# Mutating an antibody Fv against a DUF1330 domain-containing protein

The surface covered by this antibody Fv was a helical stretch and the neighbouring strands of a DUF1330 domain-containing protein from Actinomycetes. It mixed leucine, valine and proline side chains with acidic residues and arginines. All structures and effects described here were computed rather than measured, and real binding may differ.

Target sequence: MTVRLCALLWPHDGKDTELRRYEDAVLPLLTEHGGTLVARETVTRTSPDDPLEIHVLEFRDQAGLDGYLTDPRRLALEDDRVRAIARSQVLRLRA

Starting design: VH: QVQLVQSGSELKKPGASVKVSCKASEYTLTDFNINWVKQAPGQGFEWMGWIKQLFNARTYAQGFTGRFVFSLDTSVSTAYLQISSLKAEDTATYYCANRPKSALFYWGQGTTVTVSS VL: DVVMTQTPPSLPVNPGEPASISCRSSQSLLLSDGISYLHWYLQKPGQSPQLLIYKASDRASGVPDRFSGSGSGTDFTLKISWVEAEDVGVYFCSQGINYYITFGGGTKLEIK

In silico complex, binder last:
């Protein structure tokens, strides 16, 4: 079963570059887990309620998503993620 | 330093239920990640699965897809393992553990569940 | 699933002697970052497990330097350069490359 996701990402104050750097490092791992970055959009923020980035991700199956979330190379960057990203919201999309 | 404190050991009859708690200290709420591990008496470790706040993810190992439920209450930084319809084979020590950097760095003290008629 | 095979299952040693424990995985644990994600734990009698070595060779905080890990890919070794009485317990390896965790069968270290 294909898994489609929309991720909304909010940086900590002053951490826009760090958020982008973290995502630049982890998004390439998608392909090793049967995942695809369908879209990566940067939002022109007009309030702190707006996310900085919006990603549409697609995985061939749930095991792919689980593998991405637990990839040791991604987990090694967890401190960077926590320092850069204040909030995230993930929506499941219709396949 | 993360510390995981589990609820006390339990003696149960077959067919009953048990709920084991695992409370974390000094835990970031942005990615609460708890793995559950079973150790039957005199045996090695069996990974039961995990619950992760990010993506609201919950995954059960193949042998643990039925009577086992993981849950999380982030307001009190506590993860739960519930086992229903207890069987004698559920007699074991159950550990919660946090998994930063792919390894299980921080383990709870364990909760022994004994199922006996 | 990745299968972890430990040898020996039991390891009696005299105090002050070296000890060596082998762990083999059915699949390579080496990822593209050049790191092998093999971890070692010790469960002392009556205690919960503790991490000893992660990523094949990195010692966890507070672990004495007489413990060392080596190996890459599929074959790994935990060495204790000098066994002390406090080292008694069961040693486990595990793989860390998957969302699931698999453990070796364990090696019981005993004082002769």
């Amino acid at each position: 079963m294909t898994v489609r996701l929309c991720a909304l990402l909010w940086p900590h104050d002053g951490k826009d570059t760090e958020l982008r750097r973290y995502e630049d490092a982890v998004l390439p791992l998608l392909t090793e887990h049967g995942g695809t970055l369908v879209a990566r959009e940067t939002v022109t923020r007009t309030s702190p309620d707006d996310p900085l980035e919006i990603h549409v991700l697609e995985f061939r199956d749930q095991a792919g998503l689980d593998g991405y979330l637990t990839d040791p190379r991604r987990l090694a960057l967890e401190d960077d993620r926590v320092r850069a990203i204040a909030r995230s919201q993930v929506l499941r999309l219709r396949a | 330093q993360v510390q995981l404190v589990q609820s006390g050991s339990e003696l149960k009859k077959p067919g009953a239920s048990v709920k084991v708690s695992c409370k974390a200290s000094e835990y970031t709420l942005t990615d609460f990640n708890i793995n559950w591990v079973k150790q039957a008496p005199g045996q090695g470790f069996e990974w039961m699965g995990w619950i992760k706040q990010l993506f609201n993810a919950r995954t059960y190992a193949q042998g643990f897809t039925g009577r086992f439920v993981f849950s999380l209450d982030t307001s009190v930084s506590t993860a739960y393992l519930q086992i229903s319809s207890l069987k004698a084979e559920d007699t074991a020590t159950y550990y919660c553990a946090n998994r930063p950097k792919s390894a299980l760095f921080y383990w709870g003290q364990g909760t022994t569940v004994t199922v006996s008629s | 699933d990745v299968v972890m095979t430990q040898t020996p299952p039991s390891l009696p040693v005299n105090p002050g002697e070296p000890a060596s424990i082998s762990c083999r995985s059915s699949q390579s644990l080496l990822l593209s970052d050049g790191i092998s994600y093999l971890h070692w734990y010790l469960q002392k009698p009556g205690q919960s497990p503790q991490l000893l070595i992660y990523k094949a060779s990195d010692r966890a905080s507070g672990v004495p330097d007489r413990f060392s890990g080596s190996g890459s890919g599929t074959d790994f070794t935990l060495k204790i350069s000098w066994v002390e009485a406090e080292d008694v317990g069961v040693y486990f390896c595990s793989q860390g490359i998957n969302y699931y965790i698999t453990f070796g069968g364990g090696t019981k270290l005993e004082i002769k």

Residues are numbered sequentially along each chain, not by an antibody scheme.

At the start, heavy-chain Phe55 lay against target Leu5, Leu65, Leu69 and Val90. Heavy-chain Trp50, Thr59 and light-chain Tyr99 covered target Asp66 and Thr70, while light-chain CDR-L1 and heavy-chain Ser102 gathered around target Pro72 and Arg73.

## Step 1: heavy-chain D31H and light-chain I97W

The predicted effect of D31H with I97W on binding was a large reduction. Heavy-chain Asp31 in CDR-H1 had formed a salt bridge with target Arg81, despite lying near the like-charged Glu78. Light-chain Ile97 in CDR-L3 had only grazed target Pro72. Histidine removed the negative charge and tryptophan added bulk, but with no reliable pose for the variant, the cause stayed uncertain.

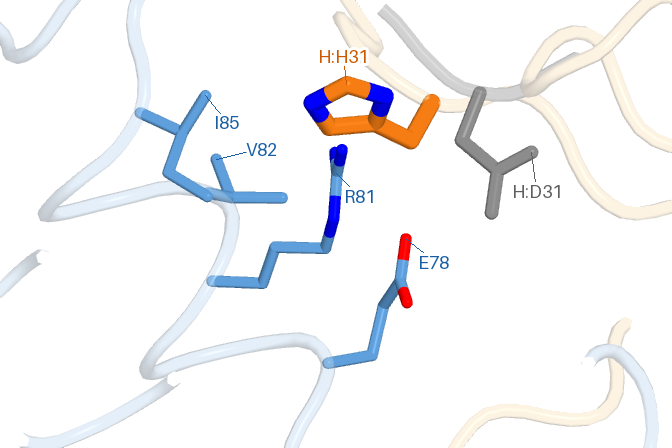
Heavy-chain D31H near target Glu78 and Arg81, with the old side chain gray, the new one orange and target residues blue. Throughout, dashed lines are the polar contacts of just the one model drawn; some don't hold up in repeat predictions, and the text doesn't count them.

## Step 2: heavy-chain D31H and light-chain I97S

D31H with I97S severely compromised predicted affinity, and again no dependable pose emerged. Serine is small, so bulk at light-chain position 97 could not explain both results. Losing the salt bridge to target Arg81 was a plausible shared cause, as was losing the isoleucine. The starting design stayed in place.

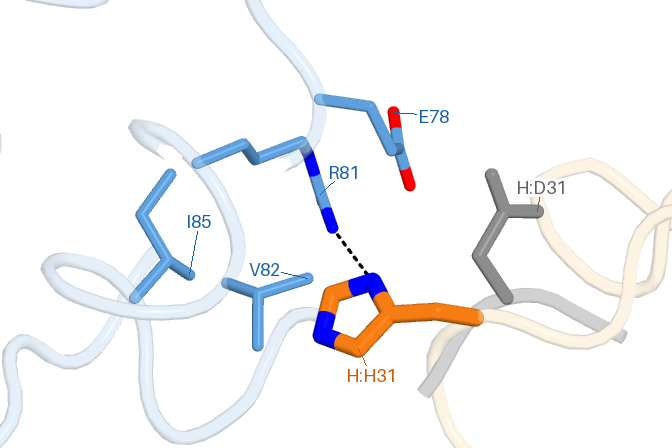
Heavy-chain D31H beside target Glu78, Arg81, Val82 and Ile85.

## Step 3: light-chain I97W and Y99L

With I97W and Y99L, modelled binding deteriorated sharply. Light-chain Tyr99 had rested against target Asp66 and Thr70, and leucine gave up its ring and hydroxyl while the nearby Ile97 grew into a tryptophan. The variant could not be placed reliably, and neither mutation could be singled out.

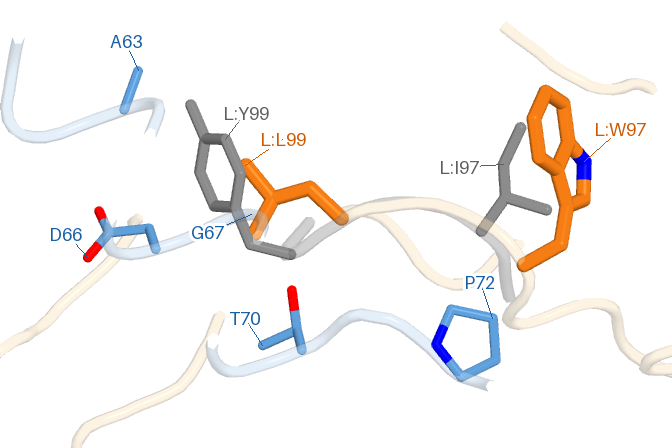
Light-chain Y99L and I97W near target Asp66, Thr70 and Pro72.

## Step 4: light-chain L31W and I97G

Following L31W and I97G, the binder was expected to bind far less tightly. Light-chain Leu31 had covered target Pro72 and Arg73, where tryptophan might have been too large, and glycine might have loosened CDR-L3. No trustworthy pose was available to check either idea. Every variant lacking light-chain Ile97 had now fared poorly, though each carried a second mutation.

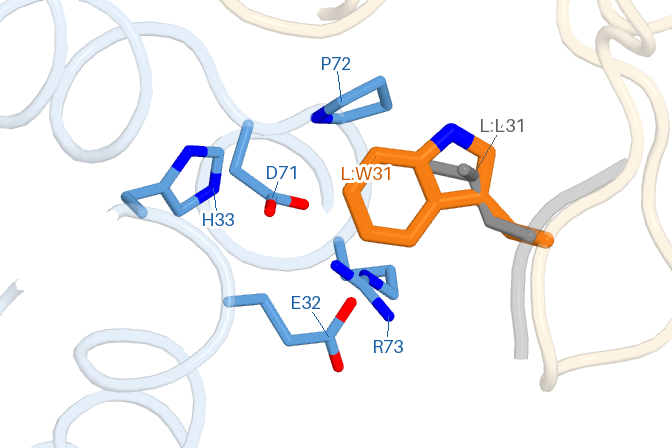
Light-chain L31W, laid onto the earlier design's pose, near target Pro72 and Arg73.

## Step 5: heavy-chain T59D and light-chain S32Y

Carrying T59D and S32Y, the binder was greatly impaired in predicted binding. Heavy-chain Thr59 had hydrogen-bonded to target Asp66, and light-chain Ser32 to target Arg73. The new aspartate would probably face a like charge, and tyrosine would hold its hydroxyl much farther out than serine. Without a credible pose, these remained inferences.

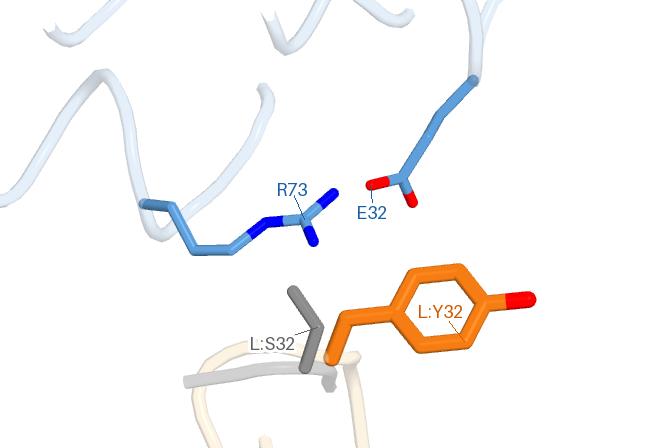
Light-chain S32Y, laid onto the earlier design's pose, near target Glu32 and Arg73.

## Step 6: heavy-chain S102T and light-chain L31Y

The computed effect of S102T with L31Y was a steep drop in binding. Heavy-chain Ser102 in CDR-H3 and light-chain Leu31 had both touched target Pro72, and both were enlarged. No pose could be trusted, but this second setback with an aromatic at light-chain position 31 suggested limited room there.

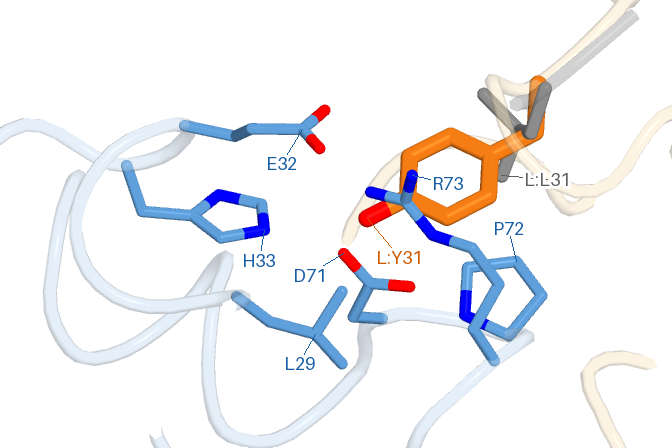
Light-chain L31Y, laid onto the earlier design's pose, near target Asp71, Pro72 and Arg73.

## Step 7: heavy-chain T59G and light-chain D33S

T59G with D33S cost much of the predicted affinity and left the pose unresolved. Glycine removed the heavy-chain hydroxyl that had bonded to target Asp66, while serine removed a light-chain negative charge lying against target Arg73. Either loss could have mattered. The starting design was still the best design so far.

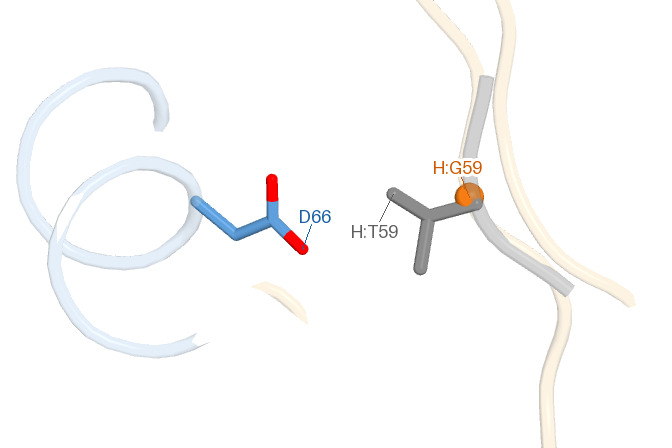
Heavy-chain T59G, laid onto the earlier design's pose, beside target Asp66.

## Step 8: heavy-chain F55Y and N56D, light-chain S32T

With F55Y, N56D and S32T, predicted binding improved. In CDR-H2, heavy-chain Tyr55 kept the phenylalanine's hydrophobic contacts and also reached target Leu57. The backbones of heavy-chain Tyr55 and Asp56 now hydrogen-bonded to target Arg92, whereas Asn56 had made no stable contact. An acidic side chain may have helped draw that arginine in. Light-chain Thr32 preserved the bond to target Arg73. All three mutations were carried forward.

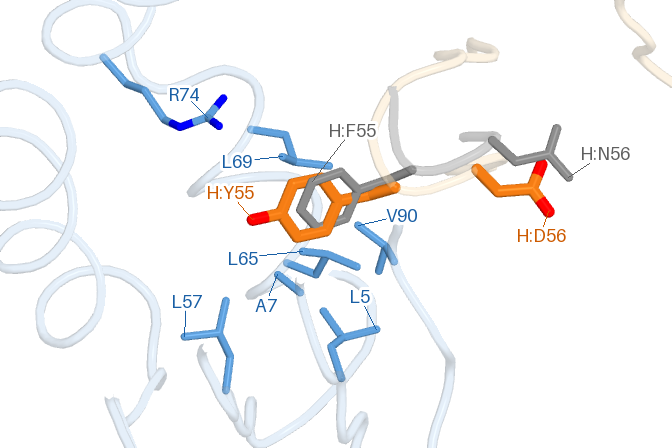
Heavy-chain F55Y and N56D near target Leu5, Leu57, Leu65, Leu69 and Val90.

## Step 9: heavy-chain Y55L and light-chain Y99W

Following Y55L and Y99W, the binder was expected to bind much more weakly than the best design so far. Leucine probably could not span the hydrophobic patch that heavy-chain Tyr55 had filled. Tryptophan might also have crowded target Ala63, Asp66 and Thr70, which light-chain Tyr99 had touched. No reliable pose was found to distinguish these possibilities.

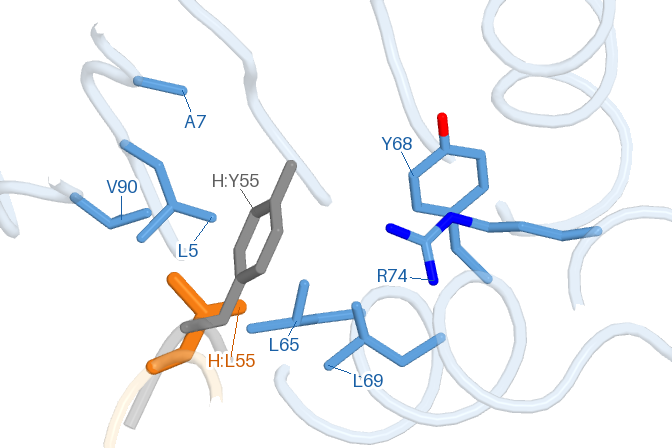
Heavy-chain Y55L among target Leu5, Leu65, Leu69 and Val90.

## Step 10: heavy-chain L54I and S102G

Carrying L54I and S102G, the binder was impaired in modelled binding. Heavy-chain position 54 made only glancing contacts with either side chain. Heavy-chain Gly102 gave up the serine's contact with target Pro72 and merely brushed Leu75. Elsewhere, heavy-chain Asp56 lost its bond to target Arg92, and heavy-chain Asp31 came close to the like-charged target Glu78. These changes together could account for the decline, and the pair was dropped.

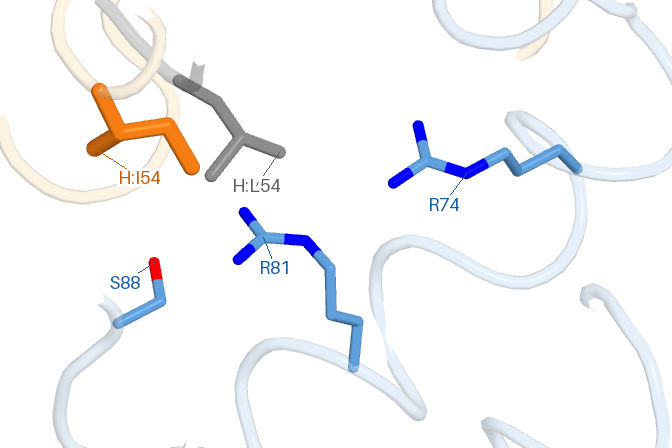
Heavy-chain L54I near target Arg74, Arg81 and Ser88.

## Step 11: heavy-chain S102P and light-chain Y99V

The predicted effect of S102P with Y99V was an improvement. Heavy-chain Pro102 extended the serine's contact with target Pro72 to Leu75 and Ala76, a nonpolar surface suited to its ring. Light-chain Val99 kept only faint contact with target Asp66 and Thr70, so the tyrosine appeared dispensable in this setting. Heavy-chain Leu54 also settled against target Ser88 and Val90, and heavy-chain Arg99 against target Leu75. Both mutations were kept.

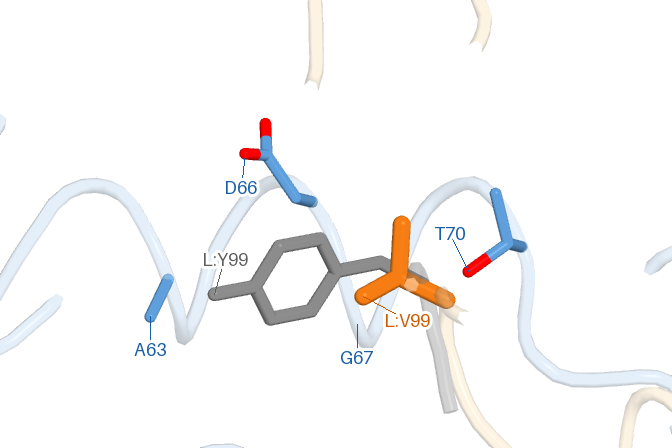
Light-chain Y99V near target Ala63, Asp66, Gly67 and Thr70.

## Step 12: heavy-chain A57S and light-chain T32S

A57S with T32S left predicted affinity about the same. Heavy-chain Ala57 had skimmed target Asp66 and Leu69, and serine formed hydrogen bonds to target Gln62 and Asp66. Light-chain Ser32 bonded to target Arg73 as threonine had. The new bonds may have only repaid the cost of displacing water, and neither mutation was retained.

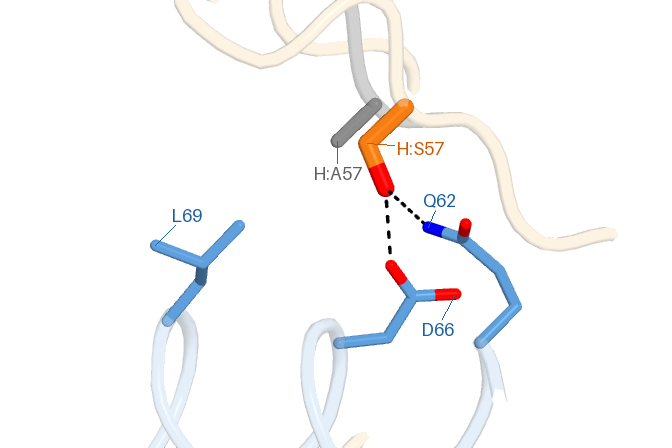
Heavy-chain A57S near target Gln62, Asp66 and Leu69.

## Step 13: heavy-chain D31E and N33L

With D31E and N33L, computed binding strengthened. By this stage, heavy-chain Asp31 sat near target Glu78 without its original salt bridge. The longer glutamate restored the bridge to target Arg81 and avoided the close like charge. Heavy-chain Leu33 replaced an asparagine that had no lasting contact and nestled against target Thr70 and Leu75, while heavy-chain Leu54 gained target Gln89. Both mutations plausibly helped, and both were carried forward.

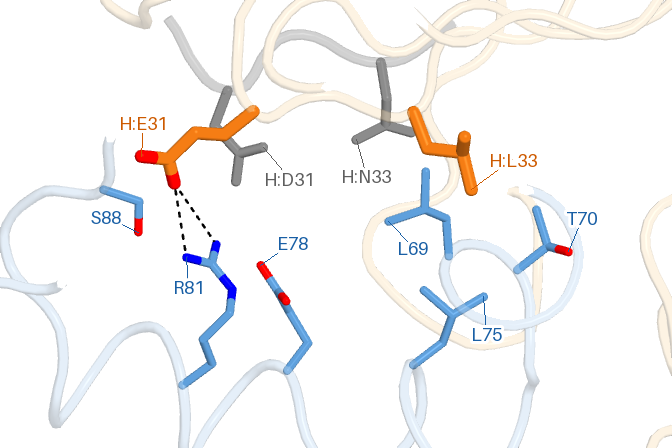
Heavy-chain D31E and N33L near target Thr70, Leu75, Glu78 and Arg81.

## Step 14: heavy-chain Q53E and P100S

Following Q53E and P100S, the binder was predicted to bind more tightly. Heavy-chain position 53 made no persistent contact before or after. Heavy-chain Ser100 hydrogen-bonded to target Glu78, which proline had only grazed. Heavy-chain Lys101 gained a backbone-to-backbone bond with target Leu75 and contact with Asp79, perhaps because CDR-H3 could now adjust. Heavy-chain Glu31 also bonded to target Ser88, and heavy-chain Lys52 was no longer close to the like-charged target Arg74. This became the best design so far.

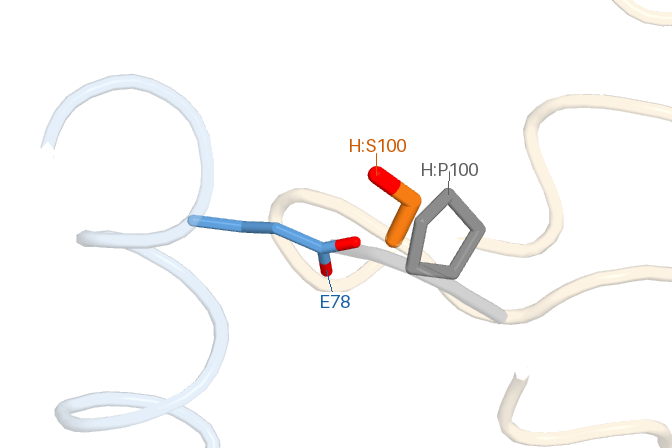
Heavy-chain P100S beside target Glu78.

## Step 15: heavy-chain L54V and Y55F, light-chain T32S

Carrying L54V, Y55F and T32S, the binder was essentially unchanged in predicted binding. Heavy-chain Val54 left target Ser88, Gln89 and Val90 for Leu69. Heavy-chain Phe55 kept target Leu5 and Val90, exchanged Leu65 and Leu69 for Leu91 and Arg92, and lost its backbone bond. Light-chain Ser32 still held target Arg73.

Heavy-chain Glu31, Thr59 and Lys101 lost hydrogen bonds, while heavy-chain Lys101 gained contact with target Glu78 and light-chain Val99 with target Thr70. The gains and losses seemed to balance, and the variant was set aside.

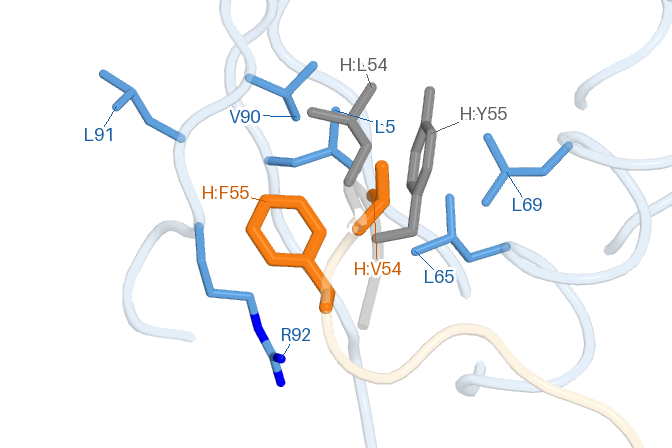
Heavy-chain Y55F and L54V, with the old binder laid onto the new pose, near target Leu5, Leu69, Val90 and Arg92.

## Step 16: heavy-chain D56S and light-chain Y37R

The modelled effect of D56S with Y37R, judged against the best design so far, was a large reduction. Light-chain Tyr37 had lain against target Pro72 and Arg73, so arginine would probably have met a like charge. Heavy-chain Asp56 had bonded to target Arg92 through its backbone, which serine could also do, but the negative charge was gone. With no credible pose, the cause remained open.

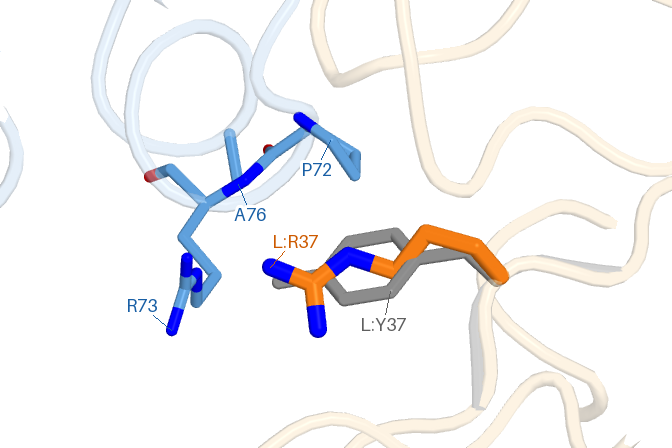
Light-chain Y37R, laid onto the earlier design's pose, near target Pro72, Arg73 and Ala76.

## Step 17: heavy-chain L33V and light-chain T32S

L33V with T32S compromised predicted affinity and was not kept. The shorter heavy-chain Val33 lost target Leu75 and only just reached Thr70. Light-chain Ser32 retained its bond to target Arg73 and had appeared in two neutral variants, so the lost leucine packing was the likelier cause.

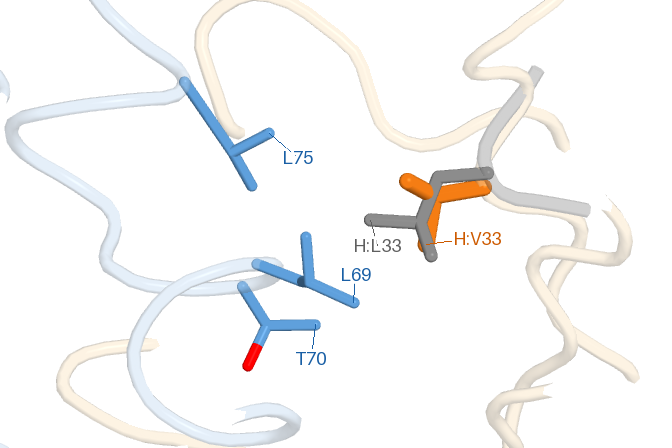
Heavy-chain L33V near target Leu69, Thr70 and Leu75.

## Step 18: heavy-chain K52F and light-chain N98G

With K52F and N98G, predicted binding improved. Heavy-chain Phe52 lay against target Leu69 as lysine had, offering an uncharged ring that probably suited this leucine and the nearby Arg74 better. Light-chain position 98 only brushed target Thr70 either way.

Heavy-chain Glu31 shifted its hydrogen bond to the backbone of target Ser88. Heavy-chain Tyr55 lost target Leu65, and heavy-chain Ser100 lost its bond to target Glu78. The contacts alone did not explain the gain, but both mutations were kept.

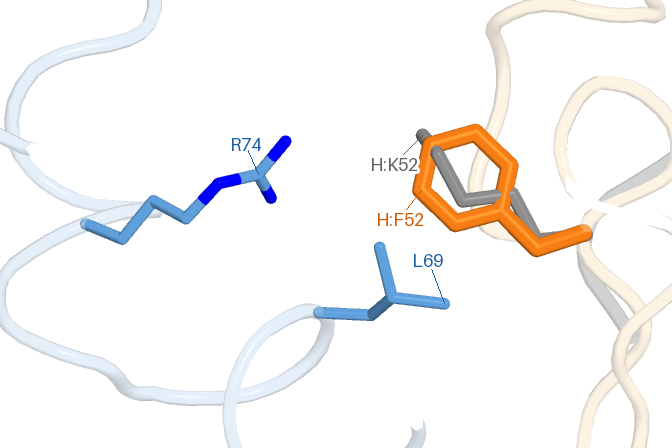
Heavy-chain K52F beside target Leu69 and Arg74.

## The best design overall

The design from step 18 was predicted to bind far better than the start, with a confidently modelled interface. It carried heavy-chain D31E, N33L, K52F, Q53E, F55Y, N56D, P100S and S102P, and light-chain S32T, N98G and Y99V.

Final design: VH: QVQLVQSGSELKKPGASVKVSCKASEYTLTEFLINWVKQAPGQGFEWMGWIFELYDARTYAQGFTGRFVFSLDTSVSTAYLQISSLKAEDTATYYCANRSKPALFYWGQGTTVTVSS VL: DVVMTQTPPSLPVNPGEPASISCRSSQSLLLTDGISYLHWYLQKPGQSPQLLIYKASDRASGVPDRFSGSGSGTDFTLKISWVEAEDVGVYFCSQGIGVYITFGGGTKLEIK

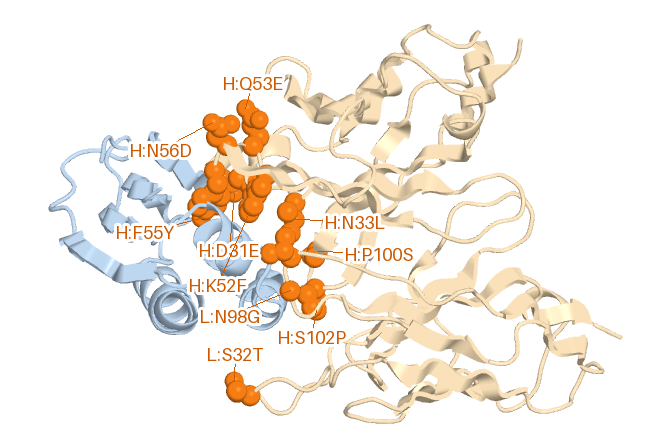
The whole final complex, with the target pale blue, the binder pale orange and side chains that differ from the start as orange spheres.

## What this target wanted from a binder

Because mutations always came in groups, these preferences were inferred. The predictions favored nonpolar coverage of two areas. At target Leu5, Leu69 and Val90, this meant an aromatic at heavy-chain position 55, supported by Phe52 and Leu54. Along target Thr70, Pro72, Leu75 and Ala76, it meant heavy-chain Leu33 and Pro102 with light-chain Leu31 and Tyr37. Heavy-chain Trp50, never varied, covered target Asp66 and Thr70.

Around these areas, the predictions favored acidic or hydroxyl-bearing residues facing the target's arginines: heavy-chain Glu31 at Arg81, heavy-chain Asp56 near Arg92, and light-chain Asp33 with threonine or serine at position 32 beside Arg73. In the final model, heavy-chain Tyr55 also hydrogen-bonded to target Arg74. The target's acids were met by heavy-chain Thr59, bonded to Asp66, and heavy-chain Lys101, salt-bridged to Asp79.

The predictions disfavored variants with aromatics at light-chain positions 31 or 32, a replacement for light-chain Ile97, or a likely like-charge pairing with target Asp66 or Arg73. They also disfavored variants that removed the acid at heavy-chain positions 31 or 56, or trimmed heavy-chain Leu33, the ring at 55, Thr59 or the side chain at 102.